# Reading a nanobody interface on a TerB family protein

An aspartate on one helix of the target, a TerB family tellurite resistance protein from Bacteroidota, has mixed company. It accepts hydrogen bonds from one loop of the starting nanobody while a second loop holds another negative charge close by.

Target sequence: MNTAYQDLYTGLGYLFYSVAASDGRIPKAETGRLKELIERHWLPYENSRDEFGTDAAYYIDIIFDYAVDQELPAEDAYSNFLEVHAEHKALFDDDLKRLVERTASGIAEAMAGVNKSERAVLNRLHRFLRQ

Starting nanobody: DVQLVESGGGLVQAGGSLRLSCAASGFTLSPYDLYWGRQAPGKGREWVSGIYARSGNTAYASSVKGRFTISRDNAKNTLYLQMNNLKPEDTALYYCARLVGDKNPTLNWGQGTQVTVSS

The predicted pose of the binder on its target:
Amino acid sequence: MNTAYQDLYTGLGYLFYSVAASDGRIPKAETGRLKELIERHWLPYENSRDEFGTDAAYYIDIIFDYAVDQELPAEDAYSNFLEVHAEHKALFDDDLKRLVERTASGIAEAMAGVNKSERAVLNRLHRFLRQ
Amino acid sequence: DVQLVESGGGLVQAGGSLRLSCAASGFTLSPYDLYWGRQAPGKGREWVSGIYARSGNTAYASSVKGRFTISRDNAKNTLYLQMNNLKPEDTALYYCARLVGDKNPTLNWGQGTQVTVSS
Repeated sequence: MNTAYQDLYTGLGYLFYSVAASDGRIPKAETGRLKELIERHWLPYENSRDEFGTDAAYYIDIIFDYAVDQELPAEDAYSNFLEVHAEHKALFDDDLKRLVERTASGIAEAMAGVNKSERAVLNRLHRFLRQ
Repeated sequence: DVQLVESGGGLVQAGGSLRLSCAASGFTLSPYDLYWGRQAPGKGREWVSGIYARSGNTAYASSVKGRFTISRDNAKNTLYLQMNNLKPEDTALYYCARLVGDKNPTLNWGQGTQVTVSS
């Protein structure tokens, strides 16, 4: 069964997708760069694994790619993140919240600068995490 | 009854090539996102490559991009990984997987096939 960190990373995959997709589809050429940014922040964050030995942080990439392929509406992906947050609220300490926001901002900047839709998602996330 | 079985591993010298196969039984591959992963001794399993059902898009870890090619043959119900210009650091047990579930999907892995690259 899924670990708490596997669930957390699933939610973060949806969240980061929602930022990247806030104003339309993500170009295939950009997904590799975005996943490298995500991996830089999250592979060293902690050492948990799924039941098969997979580094749990790879679920961020897996879910990001899943959402890209499914062409999920950005709002649906954001809602999926909110459900994970509600189920795993204790994991969202100040350090995790900062890393989440830093990653989300980095994604928006990598998408050829931060546009109005991406800024709105970033502002919504900031208010949500600091409530 | 759902099963993924990898084959095609073996010993190869650096610079060589191998083609891995992943045969599915008990289900049809075509609607699923599919992946290759690998696990070197004493390390966690890392994602290597994926191929996506809806788009047909492929993706690769930076360490293998340009050298490995994922593909699938839906008529044979089989996933492939063509590995070229192999390096000793590619030595690992290679696993295929399908992504299962809706909102919180997870990987369902096969048994693995060993690839050993000698210098």

None of these nanobodies has been made or assayed, so all structures and binding effects are predictions. Residues are numbered sequentially along each chain, not by an antibody scheme.

That aspartate is the target's Asp69, and the loops are the binder's CDR2 and CDR1, respectively. The binder's CDR3 lies across target Tyr59, Ile62, Ile63 and Tyr66, and its framework meets a target loop around Phe52. Each trial mutates the baseline, the best design so far, and mutations carry forward only when the variant outranks it.

## 1. What does D33G do in CDR1?

D33G is predicted to be tolerated, with no real change, so the baseline stays. Glycine removes the binder's negative charge near target Asp69 and makes no lasting contact of its own. Elsewhere, binder Ala53 gains a backbone hydrogen bond to that aspartate, while binder Arg54 loses its bond to the aspartate's backbone. Relieving the apparent repulsion brings no net benefit.

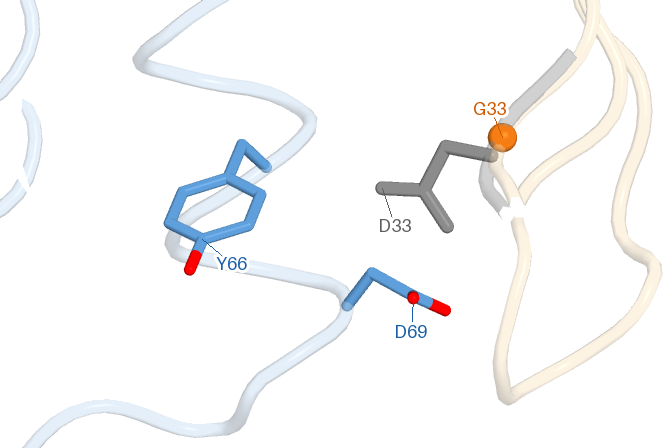
D33G near target Tyr66 and Asp69, with the old side chain in gray, the new residue in orange and the target in blue. In every panel, a dashed line is a polar contact in that particular model; a bond that most other predictions lack is treated as absent in the text.

## 2. How do Y52R in CDR2 and K103D in CDR3 fare?

Predicted affinity falls sharply, and the variant cannot be placed reliably on the target. In the baseline, binder Tyr52 hydrogen bonds to target Asp65, and binder Lys103 forms a salt bridge with target Glu83. An aspartate facing that glutamate could turn attraction into repulsion, though losing the tyrosine may also matter.

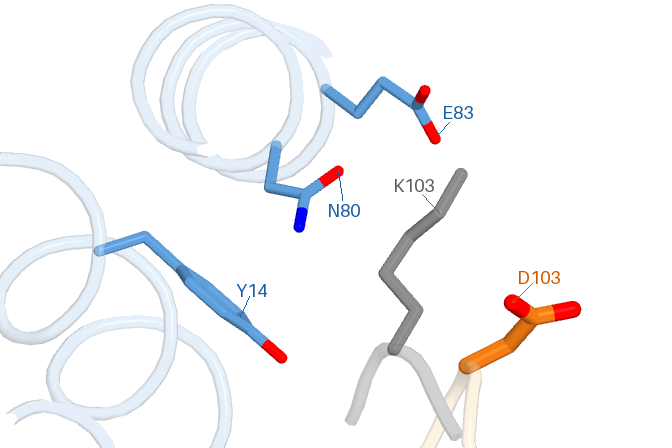
K103D laid onto the earlier design's pose, with target Tyr14, Asn80 and Glu83.

## 3. What comes of D33R in CDR1 with T106Y in CDR3?

The pair is expected to hurt, and its modelled position is uncertain. Arginine looks like a natural partner for target Asp69, but the variant also replaces binder Thr106, which hydrogen bonds to target Gln6 and Tyr59. Tyrosine holds its hydroxyl much farther out and may be unable to make those bonds.

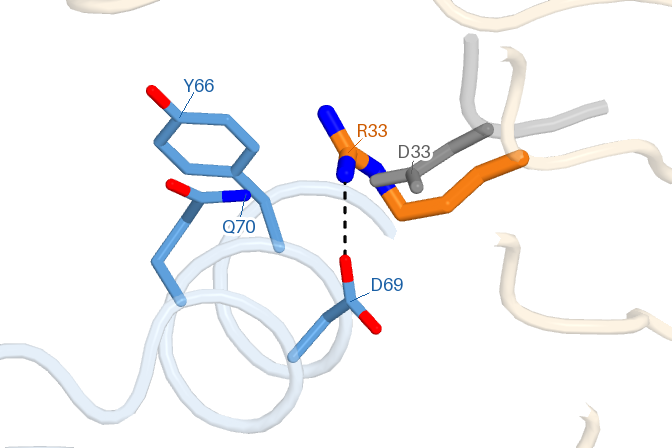
D33R with target Tyr66, Asp69 and Gln70.

## 4. How does CDR3 respond to N104L and L107I?

Predicted affinity rises, and both mutations enter the baseline. Binder Asn104 only grazes target Asn2 and Thr10, whereas leucine rests against target Val84, a sensible hydrophobic match. Binder Ile107 lies against target Tyr59 and Ile62 but lacks the leucine's backbone hydrogen bond to that tyrosine. In the framework, Trp47 gains contact with target Ile62 while Arg45 loosens its hold on the target loop. This trial cannot divide the credit.

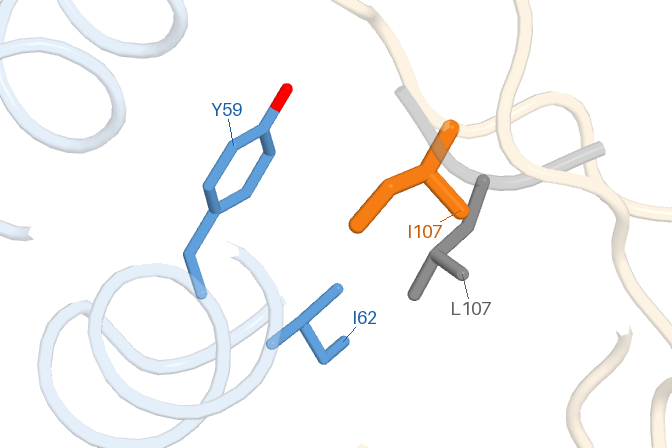
L107I with target Tyr59 and Ile62.

## 5. What is the effect of S55T in CDR2 and L99F in CDR3?

Together they are predicted to be damaging. Binder Thr55 keeps the serine's hydrogen bond to target Asp69, and Phe99 reaches target Ile62 and Ile63 as well as the leucine's partner, Tyr66. However, binder Tyr52 loses its bond to target Asp65, and binder Leu104 leaves target Val84. The added bulk may gain local packing by shifting the loops.

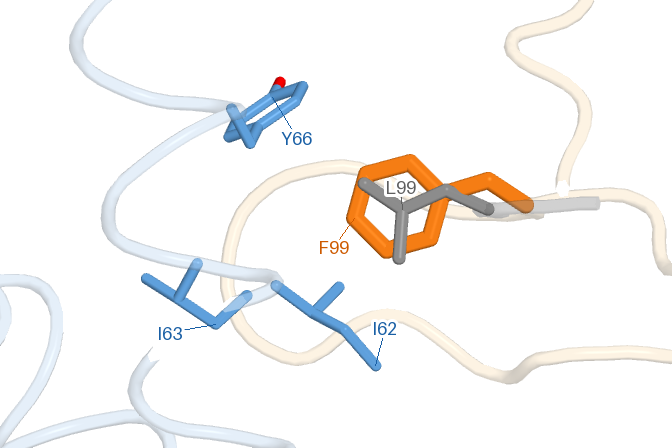
L99F with target Ile62, Ile63 and Tyr66.

## 6. Where do N57D in CDR2 and D102I in CDR3 lead?

Predicted affinity falls. Binder Asp57 turns a faint contact with target Lys28 into a salt bridge, but also brings negative charge near target Asp69. Binder Ile102 only brushes target Tyr14 and Tyr66, without the aspartate's backbone hydrogen bond to the latter. Either cost could outweigh the new bridge.

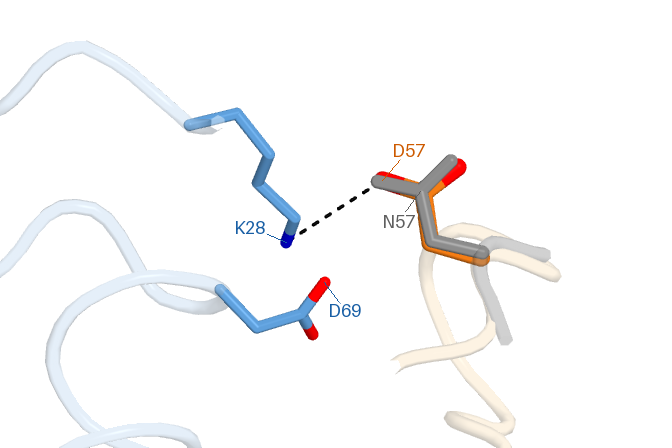
N57D with target Lys28 and Asp69.

## 7. What happens when CDR3 takes G101Y and P105T?

This combination is expected to hurt. Binder Tyr101 settles against target Tyr66 and binder Thr105 against target Ile63, where the old residues make only slight contact. Meanwhile, binder Lys103 loses its hold on target Tyr14, Asn80 and Glu83. Glycine and proline both shape backbones, so replacing them may bend the loop around the lysine.

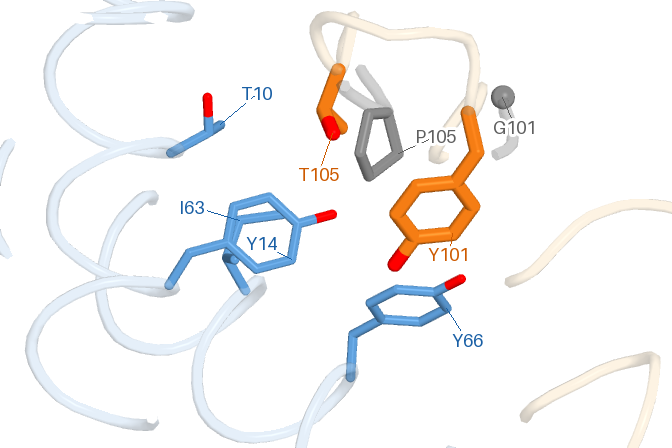
P105T and G101Y with target Thr10, Tyr14, Ile63 and Tyr66.

## 8. What about S55N in CDR2 with D102M in CDR3?

The mutations are predicted to be damaging as a pair. Binder Asn55 hydrogen bonds to target Asp69, as serine does, while binder Met102 gives up the backbone bond to target Tyr66. Isoleucine loses the same bond in trial 6, which suggests that binder Asp102 helps position this stretch of backbone.

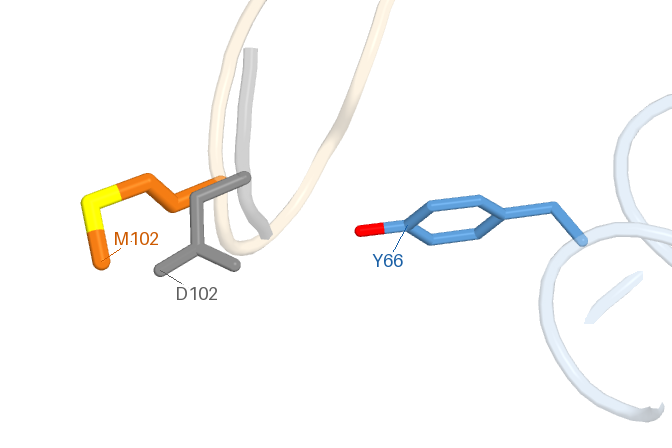
D102M with target Tyr66.

## 9. How do R54K in CDR2 and P105L in CDR3 compare with the baseline?

Predicted affinity holds about level, and neither is kept. Both replace glancing contacts with closer ones: binder Lys54 forms hydrogen bonds with target Asp69 and Gln70, and binder Leu105 nestles against target Ile63 and Tyr66 while its backbone bonds to target Thr10. Binder Leu104 loses contact with target Val84, which may offset the gains. Proline is evidently not the only workable residue here.

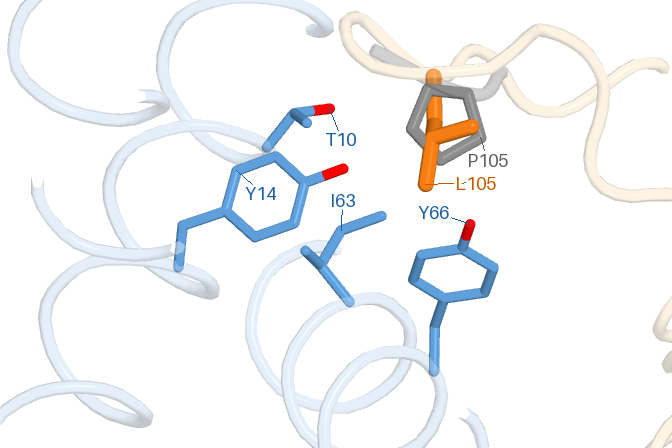
P105L with target Thr10, Tyr14, Ile63 and Tyr66.

## 10. What do Y52T and S55R change in CDR2?

They are predicted to be advantageous, and the variant becomes the baseline. Binder Thr52 still lies against target Asp65 and Asp69, but its hydrogen bond goes to Asp69 where the tyrosine's goes to Asp65. Binder Arg55 bonds through its backbone to the serine's partner, target Asp69, and adds a salt bridge to target Glu71. The backbone of binder Arg54 also engages Asp69. The loop appears to close more snugly around this acidic patch.

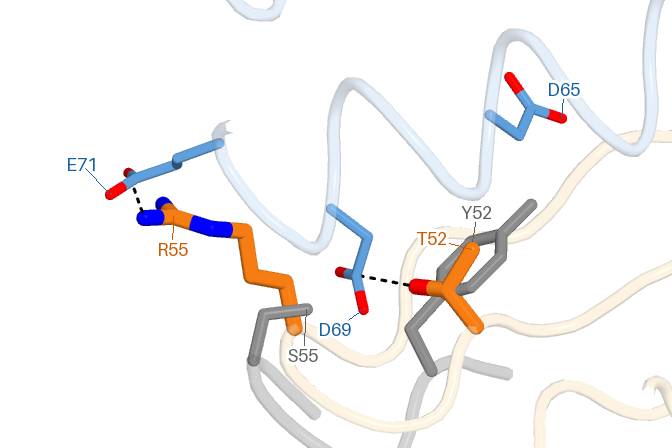
Y52T and S55R with target Asp65, Asp69 and Glu71.

## 11. How does CDR1 take D33T and Y35F?

Predicted affinity falls. Binder Thr33 removes the like charge near target Asp69 but scarcely reaches the target. Binder Tyr35 rests on target Ile62, a contact that phenylalanine does not sustain, and binder Thr52 loses its bond to target Asp69. The tyrosine's hydroxyl may help seat its ring, though either mutation could be responsible.

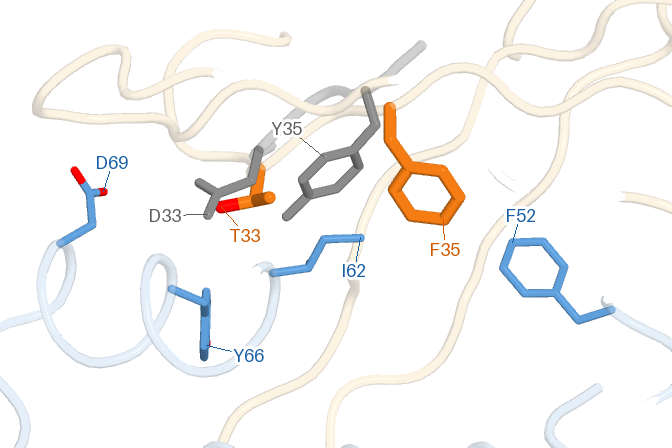
D33T and Y35F with target Phe52, Ile62, Tyr66 and Asp69.

## 12. What follows from Y35I in CDR1 and N57Y in CDR2?

The two are expected to hurt badly, and no dependable model of the complex emerges. In the baseline, binder Tyr35 meets target Ile62, and binder Asn57 hydrogen bonds to target Lys28. Isoleucine may be too short for the first role and tyrosine too bulky for the second.

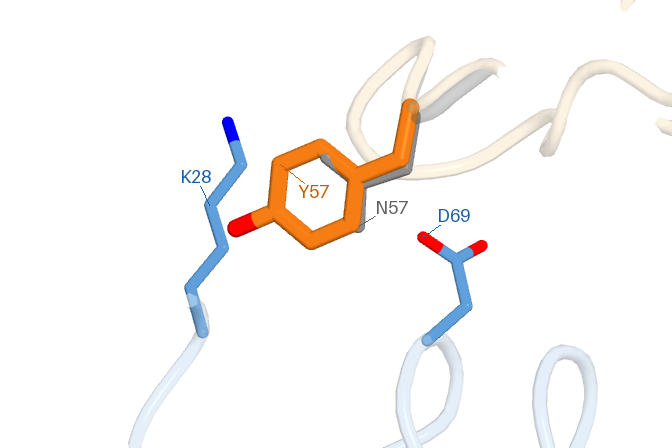
N57Y laid onto the earlier design's pose, with target Lys28 and Asp69.

## 13. What does K103L do in CDR3?

On its own, K103L is predicted to be damaging. Leucine keeps the lysine's backbone hydrogen bond to target Tyr14 and sits against target Asn80 and Glu83. A hydrophobic side chain probably suits these polar neighbors less well than a positive one. The lysine's salt bridge is absent from this baseline's model, though, so a broken bridge cannot simply be blamed.

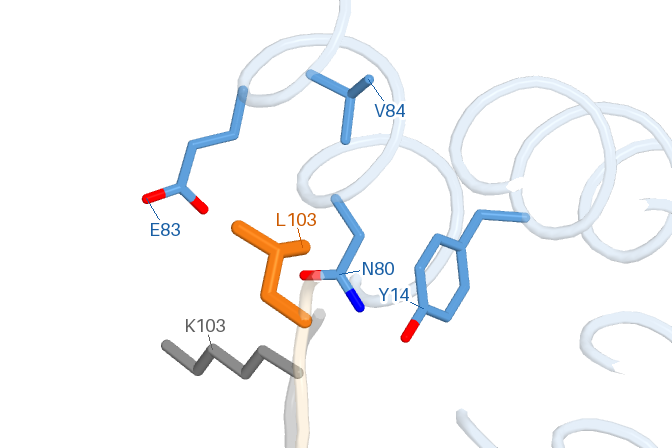
K103L with target Tyr14, Asn80, Glu83 and Val84.

## 14. How does CDR2 fare with T52H and A53Y?

Predicted affinity falls steeply, leaving no trustworthy bound arrangement. In the baseline, binder Thr52 hydrogen bonds to target Asp69, and binder Ala53 lies just within reach of it. Putting rings in place of these small side chains could crowd the loop away from the aspartate.

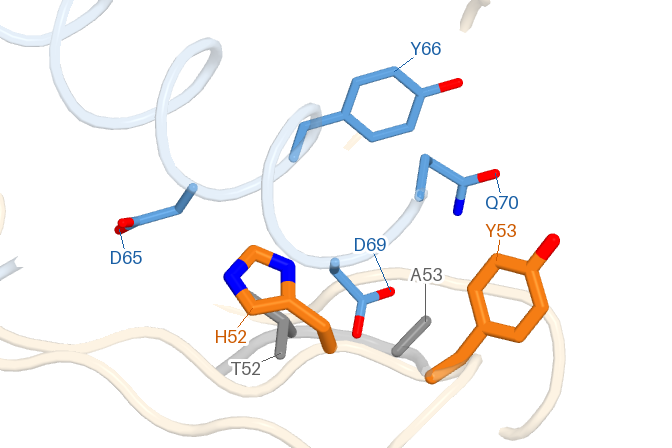
T52H and A53Y with target Asp65, Tyr66, Asp69 and Gln70.

## 15. What is the result of D33A in CDR1?

Alanine is expected to hurt. It removes the negative charge beside target Asp69 and forms no stable contact, much like the tolerated glycine on an earlier baseline. The contacts do not explain the loss, but it shows that a nearby like charge is not reason enough to replace a residue.

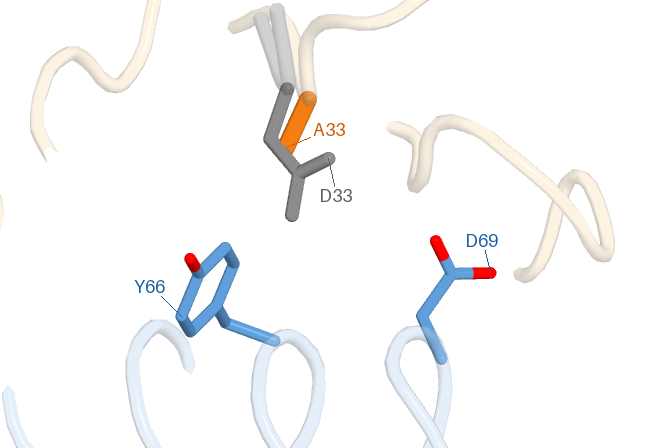
D33A with target Tyr66 and Asp69.

## 16. What happens when I107L returns leucine to CDR3?

The mutation is expected to help, and it joins the baseline. Where isoleucine leans on target Tyr59, leucine makes a backbone hydrogen bond to it and fits against target Ile62. Binder Thr106 also regains its bonds to target Gln6 and Tyr59. Leucine branches farther from the backbone, which may let this segment settle. The gain in trial 4 therefore probably owes more to N104L, although the backgrounds differ.

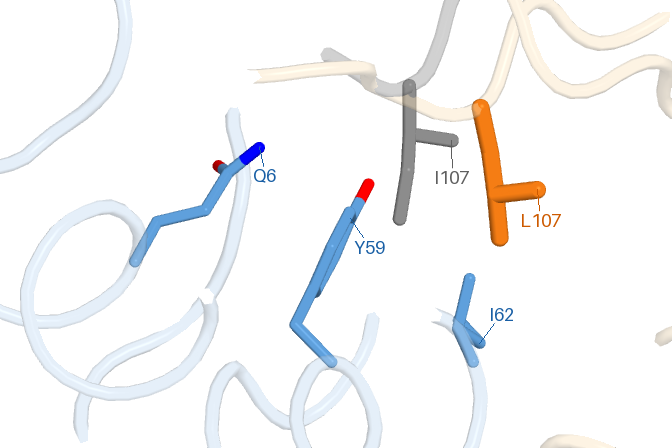
I107L with target Gln6, Tyr59 and Ile62.

## 17. What do L99V and T106Y do together in CDR3?

They are predicted to be severely damaging, and the binder's placement becomes unreliable. Valine may fall short of target Ile62 and Tyr66, which binder Leu99 covers, and tyrosine may disrupt the bonds from binder Thr106 to target Gln6 and Tyr59. Both variants carrying T106Y lack a reliable structure, which casts suspicion on it without isolating it.

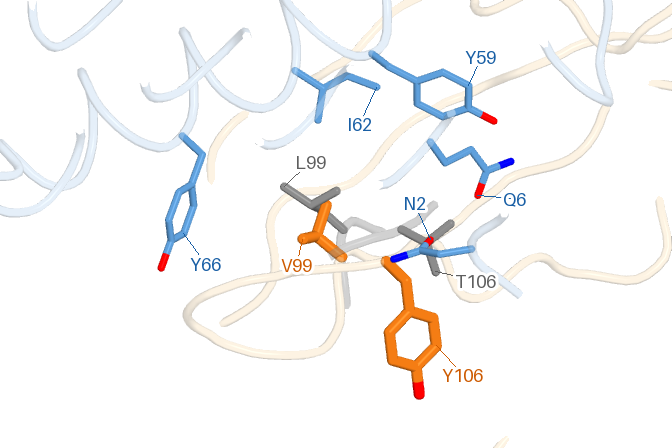
T106Y and L99V with target Asn2, Gln6, Tyr59, Ile62 and Tyr66.

## 18. How does R55N play out in CDR2?

Predicted affinity is essentially unchanged, and the baseline keeps arginine. Binder Asn55 loses the salt bridge to target Glu71, but retains the backbone bond to target Asp69 and adds a side-chain bond to it. The bridge seems replaceable, perhaps because the new bond compensates.

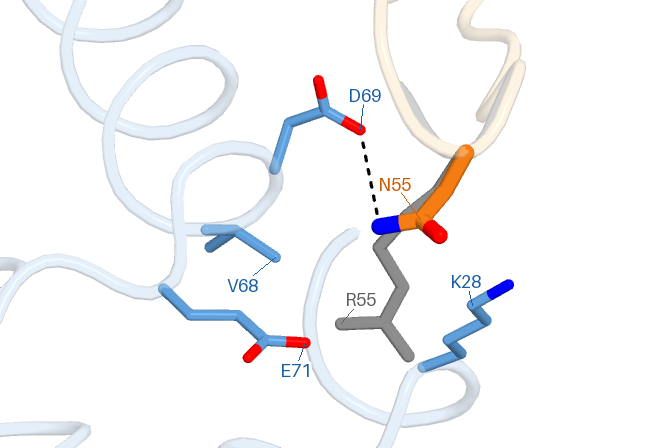
R55N with target Lys28, Val68, Asp69 and Glu71.

## What this target wants from a binder

The best design is the variant from trial 16. It differs from the start by Y52T, S55R and N104L, ranks far above it in predicted binding, and has a confidently modelled interface.

Final nanobody: DVQLVESGGGLVQAGGSLRLSCAASGFTLSPYDLYWGRQAPGKGREWVSGITARRGNTAYASSVKGRFTISRDNAKNTLYLQMNNLKPEDTALYYCARLVGDKLPTLNWGQGTQVTVSS

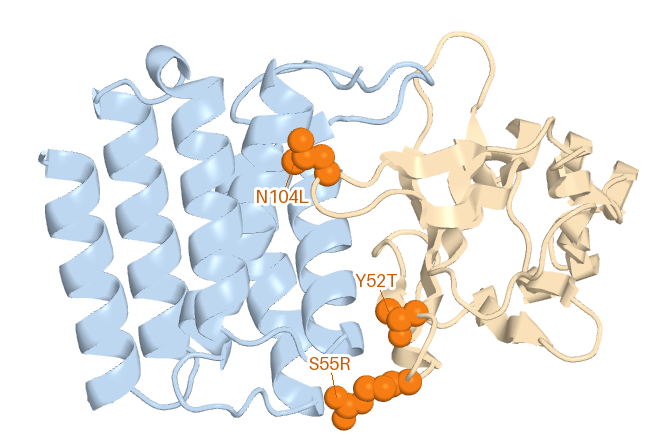
The whole final complex, with the target in pale blue, the binder in pale orange and the side chains that differ from the start as orange spheres.

The predictions favor a CDR2 that surrounds target Asp69 with hydrogen bonds, from a small polar threonine at binder position 52 and the backbone of positions 53 to 55. Arginine and asparagine serve about equally at binder position 55.

Around target Ile62 and Tyr66, they favor close packing from binder Tyr35, Leu99 and Leu107, with leucine preferred to isoleucine at 107. The preferred CDR3 also has a positive Lys103 near target Glu83, a hydrophobic Leu104, which now rests on target Thr10, and a compact Thr106 bonding to target Gln6 and Tyr59. Framework Trp47 and Trp109 add aromatic packing against target Tyr58 and Phe52, respectively.

The predictions argue directly against alanine at binder position 33 and leucine at 103. Less certainly, because the mutations come in pairs, they discourage rings at binder positions 52 and 53 together, tyrosine at 106, a negative charge at 103, hydrophobic residues at 102 and replacing Tyr35. They favor judging each new contact by what the rest of the interface gives up for it.